Client: What is the starting design, and how does it sit?

Consultant: It is an antibody Fv against an N-acetyltransferase domain-containing protein.

Target: MSTIKDNELLRQFETTTDNGLLTIEYAVQERKIFLTKLCAVENEAQENVDDFIKNVLEIAQEKKYKVVPTNTKIVSFFRKNKSYKDLLPPGIKI

Starting Fv: VH: EVQLVESGGGVVQPGGSLRLSCVASGFTFSNPNMNWVRQAPGKGLEWVAFVSRSNSQKYYAESVRGRFTISRDDSKNTVFLQMDSLRPEDTAIYYCAKGADFTGLSPGANVFEHWGQGTLVTVSS VL: QSALTQPASVSGSPGQSITISCTGTSSDVGGLKKVSWYRQHPGEAPKAIIFDVSKRPSGISNRFSGSKFGNTASLTISGLQAEDEADYYCAAHTRDYTLLFGGGTKVTVL

The predicted pose of the binder on its target:
Amino acid sequence: MSTIKDNELLRQFETTTDNGLLTIEYAVQERKIFLTKLCAVENEAQENVDDFIKNVLEIAQEKKYKVVPTNTKIVSFFRKNKSYKDLLPPGIKI
Amino acid sequence: EVQLVESGGGVVQPGGSLRLSCVASGFTFSNPNMNWVRQAPGKGLEWVAFVSRSNSQKYYAESVRGRFTISRDDSKNTVFLQMDSLRPEDTAIYYCAKGADFTGLSPGANVFEHWGQGTLVTVSS
Amino acid sequence: QSALTQPASVSGSPGQSITISCTGTSSDVGGLKKVSWYRQHPGEAPKAIIFDVSKRPSGISNRFSGSKFGNTASLTISGLQAEDEADYYCAAHTRDYTLLFGGGTKVTVL
Repeated sequence: MSTIKDNELLRQFETTTDNGLLTIEYAVQERKIFLTKLCAVENEAQENVDDFIKNVLEIAQEKKYKVVPTNTKIVSFFRKNKSYKDLLPPGIKI
Repeated sequence: EVQLVESGGGVVQPGGSLRLSCVASGFTFSNPNMNWVRQAPGKGLEWVAFVSRSNSQKYYAESVRGRFTISRDDSKNTVFLQMDSLRPEDTAIYYCAKGADFTGLSPGANVFEHWGQGTLVTVSS
Repeated sequence: QSALTQPASVSGSPGQSITISCTGTSSDVGGLKKVSWYRQHPGEAPKAIIFDVSKRPSGISNRFSGSKFGNTASLTISGLQAEDEADYYCAAHTRDYTLLFGGGTKVTVL
């Protein structure tokens, strides 16, 4: 998995694995980052998807954003990885 | 009521310089990416330059790379295009174009949501 | 030539439907997943009519629709009206973080 790139032209985070391109589209409003659409090829390994989500959440944390996940795969990641729940805005229950 | 007002166009000799300005109102200027797009007389649209909302990413069409510099000053709600080493083929109407933001279209949309009226640049001997 | 190919002109009669194609070449145009369309009446600035392949900005008639198949995006104008006579441009990004416009299509209402 390559270094995570923040493509501000397309408003998405990008990485490349042996299987192809992974992307997470985002929108920023105030101090929140909405993670809206995750795209992966069908044969992409779940381990790679999870690592990508983790790295994107760490970028958001470094930038001091609260994270609003609207994509079901990212919501599932939060459910499985409770240590990241502090990134959620107050009042968001998963 | 988004408004984008370009200025700074004029007539200049080949090899000369001009600085275009685009003053924005009617939206939070720091939210969208900003662009310049040009149109030579009787020709199609050509994207020229992009600056991200963070001001950390700037991109240029190959035809202007190394000669043109885009910048933004969020305190003045203004985007600039510094044009150096001008050539006759740079003759065009130059439009300022606002990218989408969260309050306009769908978040993350890649579209020139609003355009100014344009300012004419003529490069001739 | 442009990496986004459009027909130079398309014509139709009032009330009919027309379609304008926009064909990209391979991966250099990102598979056209973020295509937008612009209408320009003579002497005016362009106006966005379609974004993200098929979505309409507020205030754009539902007579305008967009679609994509493979490396070709299409703009369809149904119920053609005299005011639809204009130049139409598609736009998409390249993998080099630049944007391209198609060459433009002149629509004539007969």

All structures and binding outcomes here are computer predictions, not measurements. Numbering is sequential along each chain. Binder residues are labelled heavy or light; the rest are the target's.

The Fv grips the loop from E8 to L10 and the neighbouring strands. Heavy CDR-H2 surrounds E8 with hydrogen bonds, heavy F50 rests on L9, heavy CDR-H3 reaches R11 and Q29, and light K34 pairs with E25. The best design so far serves as the template.

Client: Light H93, in CDR-L3, rests against L10. Is light H93->F expected to increase affinity?

Consultant: Yes, an increase is expected, and it becomes the template. Light F93 lies against L9, while light R95 meets L10. A nonpolar ring probably suits these leucines better.

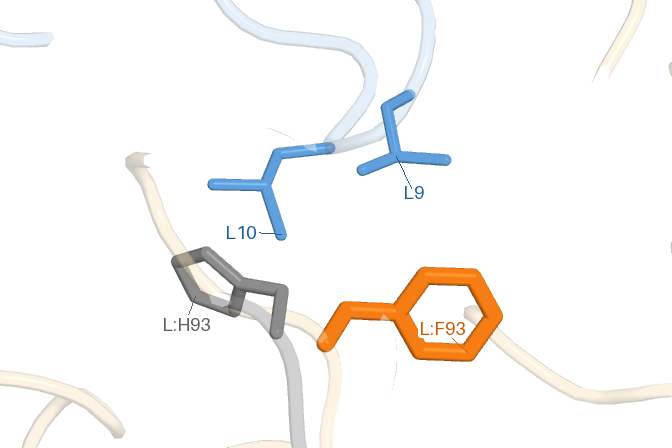
Light H93->F beside target L9 and L10, with the old side chain gray, the new one orange and target residues blue. The close-ups each come from a single predicted structure, whose polar contacts are dashed; the text goes by what most predictions agree on, which may be fewer bonds.

Client: Heavy G108, in CDR-H3, grazes R11, Y26 and A27. Does heavy G108->L leave affinity intact?

Consultant: No, predicted affinity drops sharply, and no reliable pose emerges. The loop may need glycine's small size or flexibility.

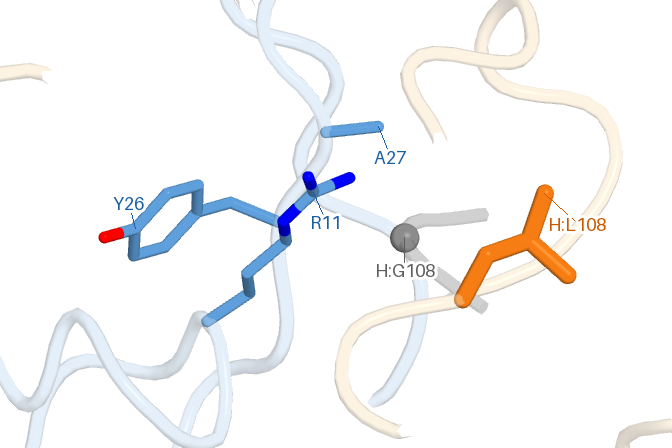
Heavy G108->L with target R11, Y26 and A27.

Client: Next is heavy S54->Y + G99->Q + P107->E + F112->L. Heavy S54 hydrogen-bonds to E8, heavy G99 and P107 brush R11 and A27 respectively, and heavy F112 has no lasting contact. Tighter, looser or the same?

Consultant: Tighter in the prediction, so all four carry forward. Heavy Q99 hydrogen-bonds to the L9 backbone and heavy E107 skims T36, while heavy Y54 and L112 make no stable contact. Packing grows around E8, L9 and A27, though light Y97 releases K5. No single mutation can take the credit.

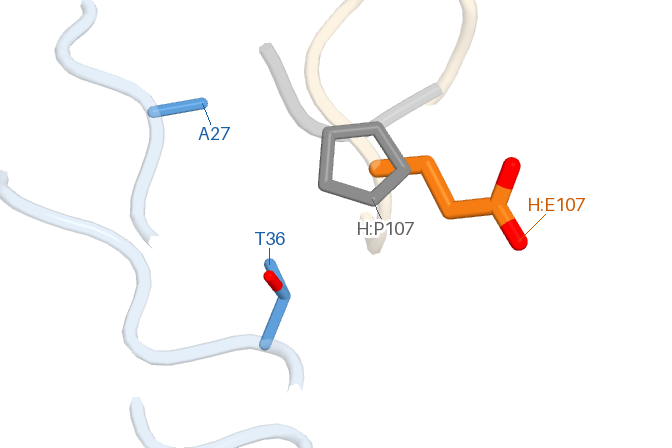
Heavy P107->E with target A27 and T36.

Client: Light K34, in CDR-L1, touches L10 and forms a salt bridge with E25. How does light K34->Y stack up against the template?

Consultant: Behind it in predicted binding. Tyrosine keeps L10 and hydrogen-bonds to Q12 and E25, while light K33 takes over the salt bridge. E25 seems to prefer a positive partner at light 34.

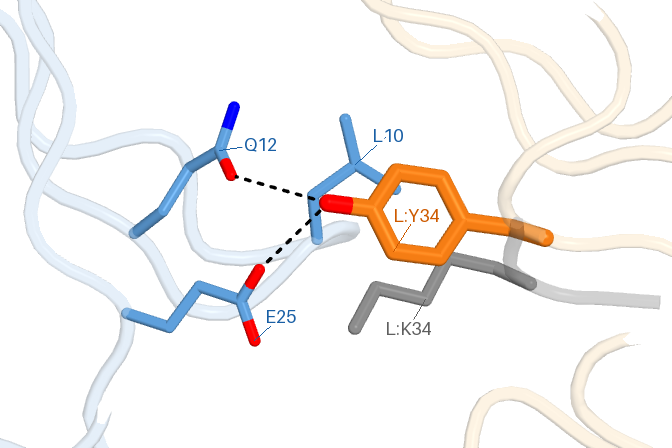
Light K34->Y with target L10, Q12 and E25.

Client: Heavy S52, in CDR-H2, nestles against E8 and hydrogen-bonds to it. Is the heavy S52->Y variant a stronger or weaker binder?

Consultant: Much weaker, as modelled. The pose shifts, tyrosine only grazes E8 and L9, and heavy N33 and F50 lose their contacts with E8. The ring is probably too bulky here.

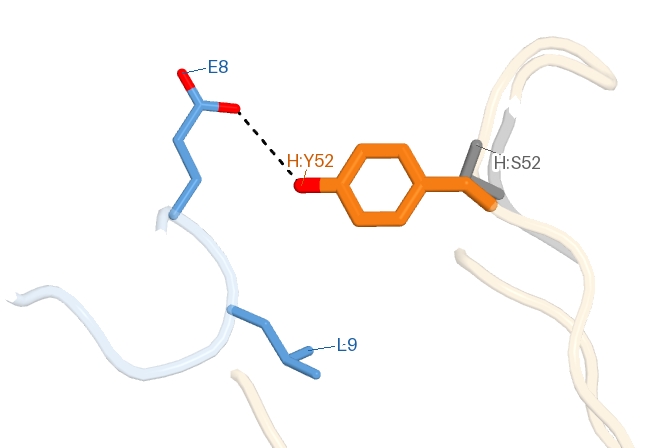
Heavy S52->Y near target E8 and L9, with the old binder laid onto the new pose.

Client: Light R95, in CDR-L3, lies against E14 and L21, forms a salt bridge with E14, and bonds to N7 through its backbone. Does light R95->N hold on as well?

Consultant: No, it is predicted to hold far less well. Asparagine finds no steady partner and the pose moves. It probably lacks the reach and charge for E14.

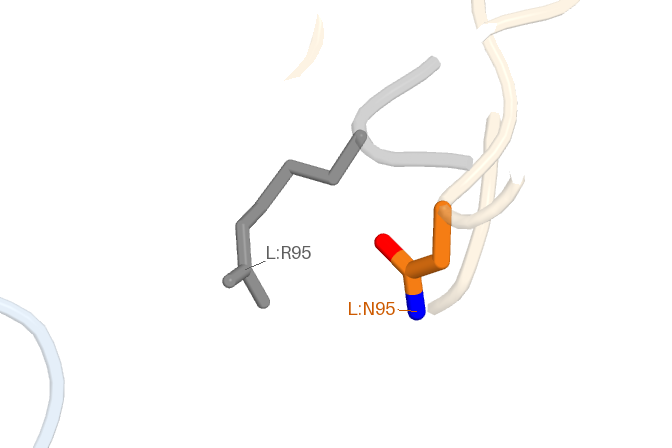
Light R95->N, with the old binder laid onto the new pose and no target residue close enough to draw.

Client: Is light R95->T, replacing the same contacts, expected to increase affinity?

Consultant: No, a large decrease is expected. Threonine also fails to engage, and heavy A109 loses its backbone bond to R11. Again, a short neutral side chain seems a poor substitute.

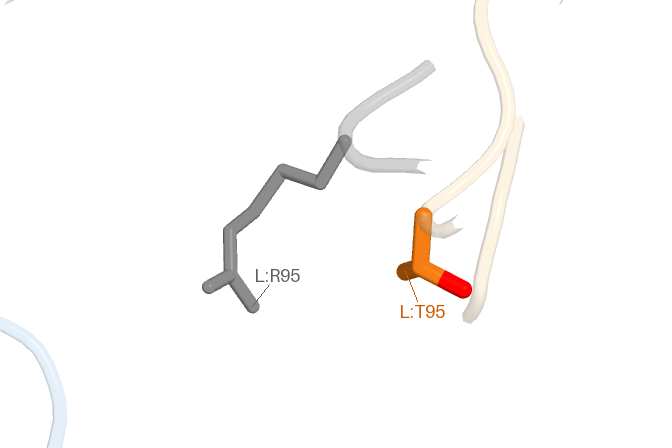
Light R95->T, with the old binder laid onto the new pose and no target residue near enough to show.

Client: Heavy S106, in CDR-H3, just brushes T36. Does heavy S106->T leave affinity intact?

Consultant: Predicted affinity actually increases, making this the template. Threonine still only brushes T36, but heavy Y54 and Y59 gain hydrogen bonds to the backbones of E30 and D6, respectively. The local contacts don't explain the gain.

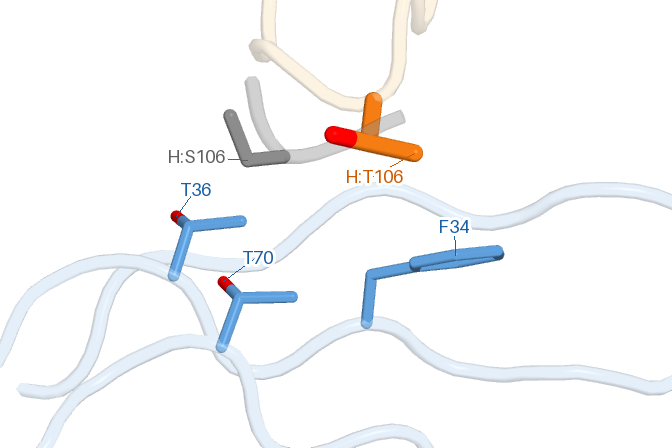
Heavy S106->T with target F34, T36 and T70.

Client: Now heavy Y54->W + heavy D101->L + light Y97->S + light T98->S. Heavy Y54 touches R31 and bonds to the E30 backbone, and heavy D101 touches V28 and bonds to its backbone. Light Y97 rests on N7, and light T98 grazes L9. Your verdict?

Consultant: Much looser, by prediction. Heavy W54 only skims R31, heavy L101 trades V28 for a backbone bond to R11, light S97 bonds to K5, and light S98 still grazes L9. Losing the bonds to V28 and E30 may matter, but the causes can't be separated.

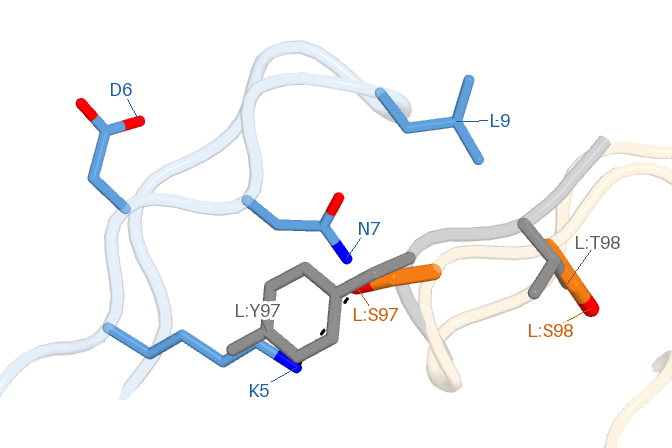
Light Y97->S + T98->S with target K5, D6, N7 and L9.

Client: Heavy Q57, in CDR-H2, leans on E8 and hydrogen-bonds to it. How does heavy Q57->R compare?

Consultant: Roughly level in predicted binding, so the template stays. Arginine keeps the packing and forms a salt bridge with E8. Either long polar side chain appears to serve.

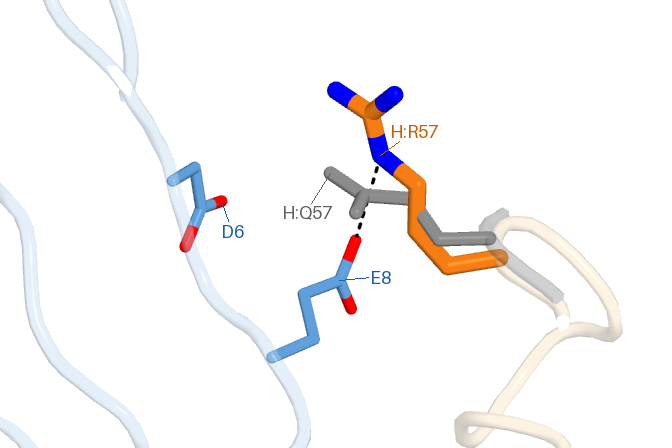
Heavy Q57->R with target D6 and E8.

Client: Heavy N35, in CDR-H1, has a glancing contact with L9. Is heavy N35->P stronger or weaker?

Consultant: Far weaker, as computed. Proline makes no lasting contact, and heavy Y54 lets go of E30 and R31. Proline may distort the backbone supporting the binding loops.

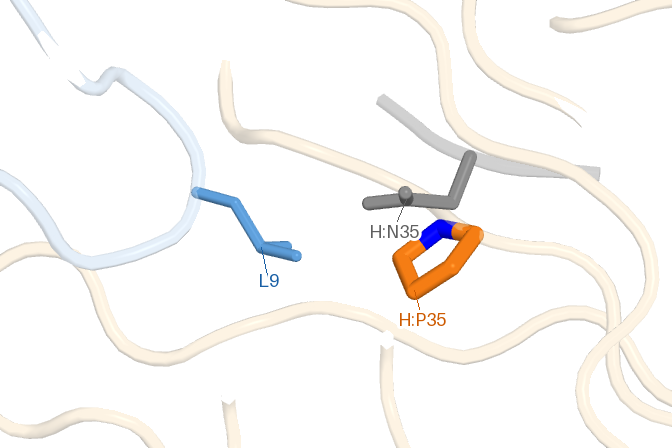
Heavy N35->P with target L9.

Client: Light R95 pairs with E14 and rests on L21. Does light R95->S hold on as well?

Consultant: No, the predicted hold is much poorer. Serine keeps neither contact. Like asparagine and threonine, it is short and uncharged, which suggests arginine's length and charge matter.

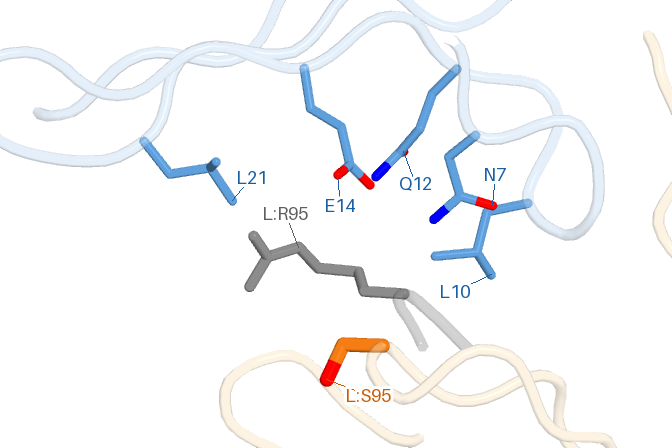
Light R95->S with target N7, L10, Q12, E14 and L21.

Client: Consider heavy N35->Y + heavy F102->Y + heavy A109->L + light Y97->D. Heavy N35 grazes L9, heavy F102 covers A27, Q29 and F34, the heavy A109 backbone bonds to R11, and light Y97 touches N7. Is affinity expected to increase?

Consultant: No, a steep decrease is expected. Heavy Y35 still grazes L9, heavy Y102 loses Q29, and heavy L109 only skims R11, although light D97 gains a salt bridge with K5. Added bulk may unsettle the heavy loops, but no mutation is isolated.

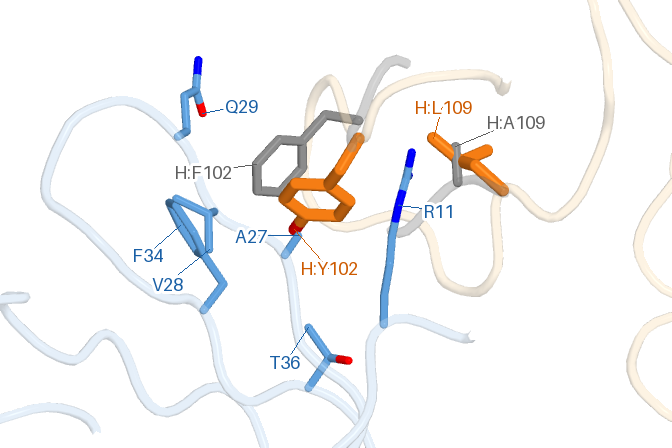
Heavy F102->Y + A109->L with target R11, A27, V28, Q29, F34 and T36.

Client: Heavy Y54, in CDR-H2, lies against R31 and bonds to the E30 backbone. Does heavy Y54->S leave affinity intact?

Consultant: No, predicted affinity falls a long way. Serine returns to E8, leaving E30 and R31, and heavy Y59 loses its bonds to the D6 and E8 backbones. In this template, tyrosine's reach to that second loop appears important.

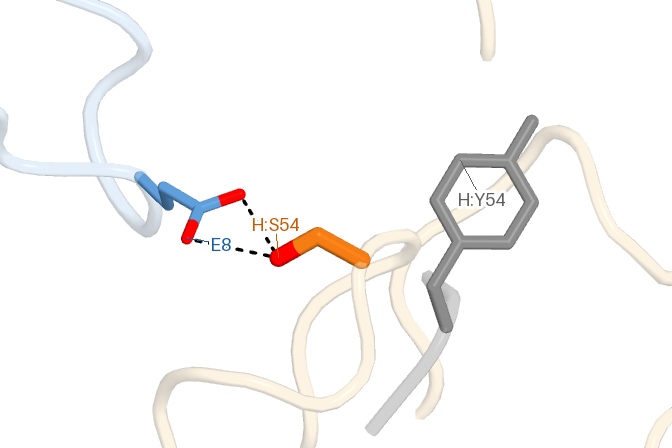
Heavy Y54->S near target E8, with the old binder laid onto the new pose.

Client: Heavy N31, in CDR-H1, has no consistent contact. Is heavy N31->D tighter, looser or the same?

Consultant: Tighter in the prediction, and it is kept. Aspartate takes over from heavy Y54 in bonding to the E30 backbone. Heavy E107 now engages T36 and T70, and the heavy G108 backbone bonds to R11. The negative charge may also suit nearby R31.

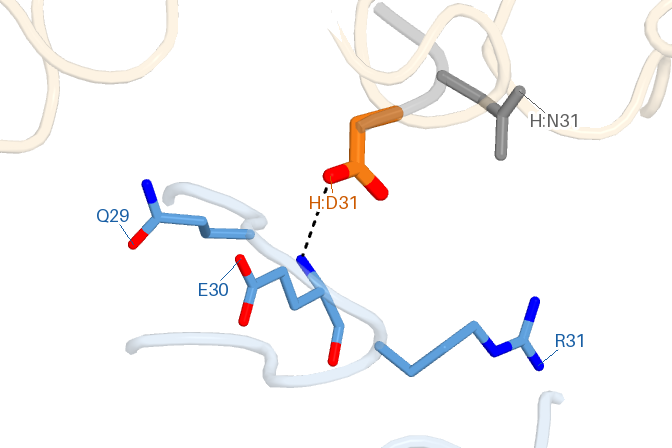
Heavy N31->D with target Q29, E30 and R31.

Client: Which design is best overall?

Consultant: That one, carrying light H93->F and heavy N31->D + S54->Y + G99->Q + S106->T + P107->E + F112->L. It is predicted to bind far better than the start, with a confidently modelled interface.

Final Fv: VH: EVQLVESGGGVVQPGGSLRLSCVASGFTFSDPNMNWVRQAPGKGLEWVAFVSRYNSQKYYAESVRGRFTISRDDSKNTVFLQMDSLRPEDTAIYYCAKQADFTGLTEGANVLEHWGQGTLVTVSS VL: QSALTQPASVSGSPGQSITISCTGTSSDVGGLKKVSWYRQHPGEAPKAIIFDVSKRPSGISNRFSGSKFGNTASLTISGLQAEDEADYYCAAFTRDYTLLFGGGTKVTVL

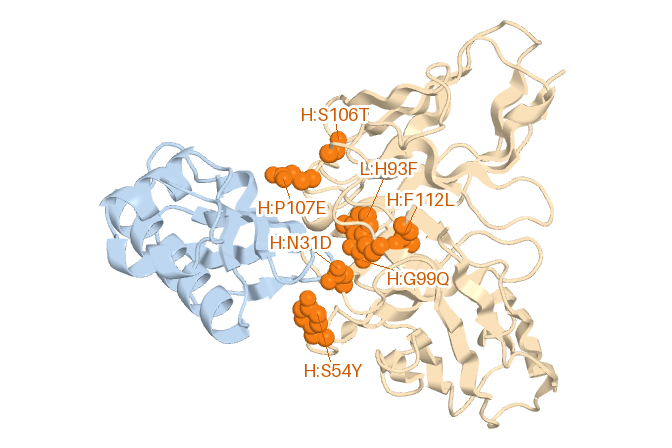
The whole final complex, target pale blue and binder pale orange, with side chains that differ from the start as orange spheres.

Client: What does this target want from a binder?

Consultant: The predictions favor polar partners around E8, with a small residue at heavy 52 and glutamine or arginine at heavy 57. They favor aromatic cover for L9 and L10 from heavy F50 and light F93, and long positive side chains at light 95 and light 34 for E14 and E25. Heavy D31 and Y54 suit the E30–R31 loop. Heavy CDR-H3 holds R11 with polar contacts and covers A27, Q29 and F34 with heavy F102, though that residue is never tested alone.

They disfavor bulk at heavy 52 and 108, proline at heavy 35, serine at heavy 54, tyrosine at light 34, and short neutral residues at light 95.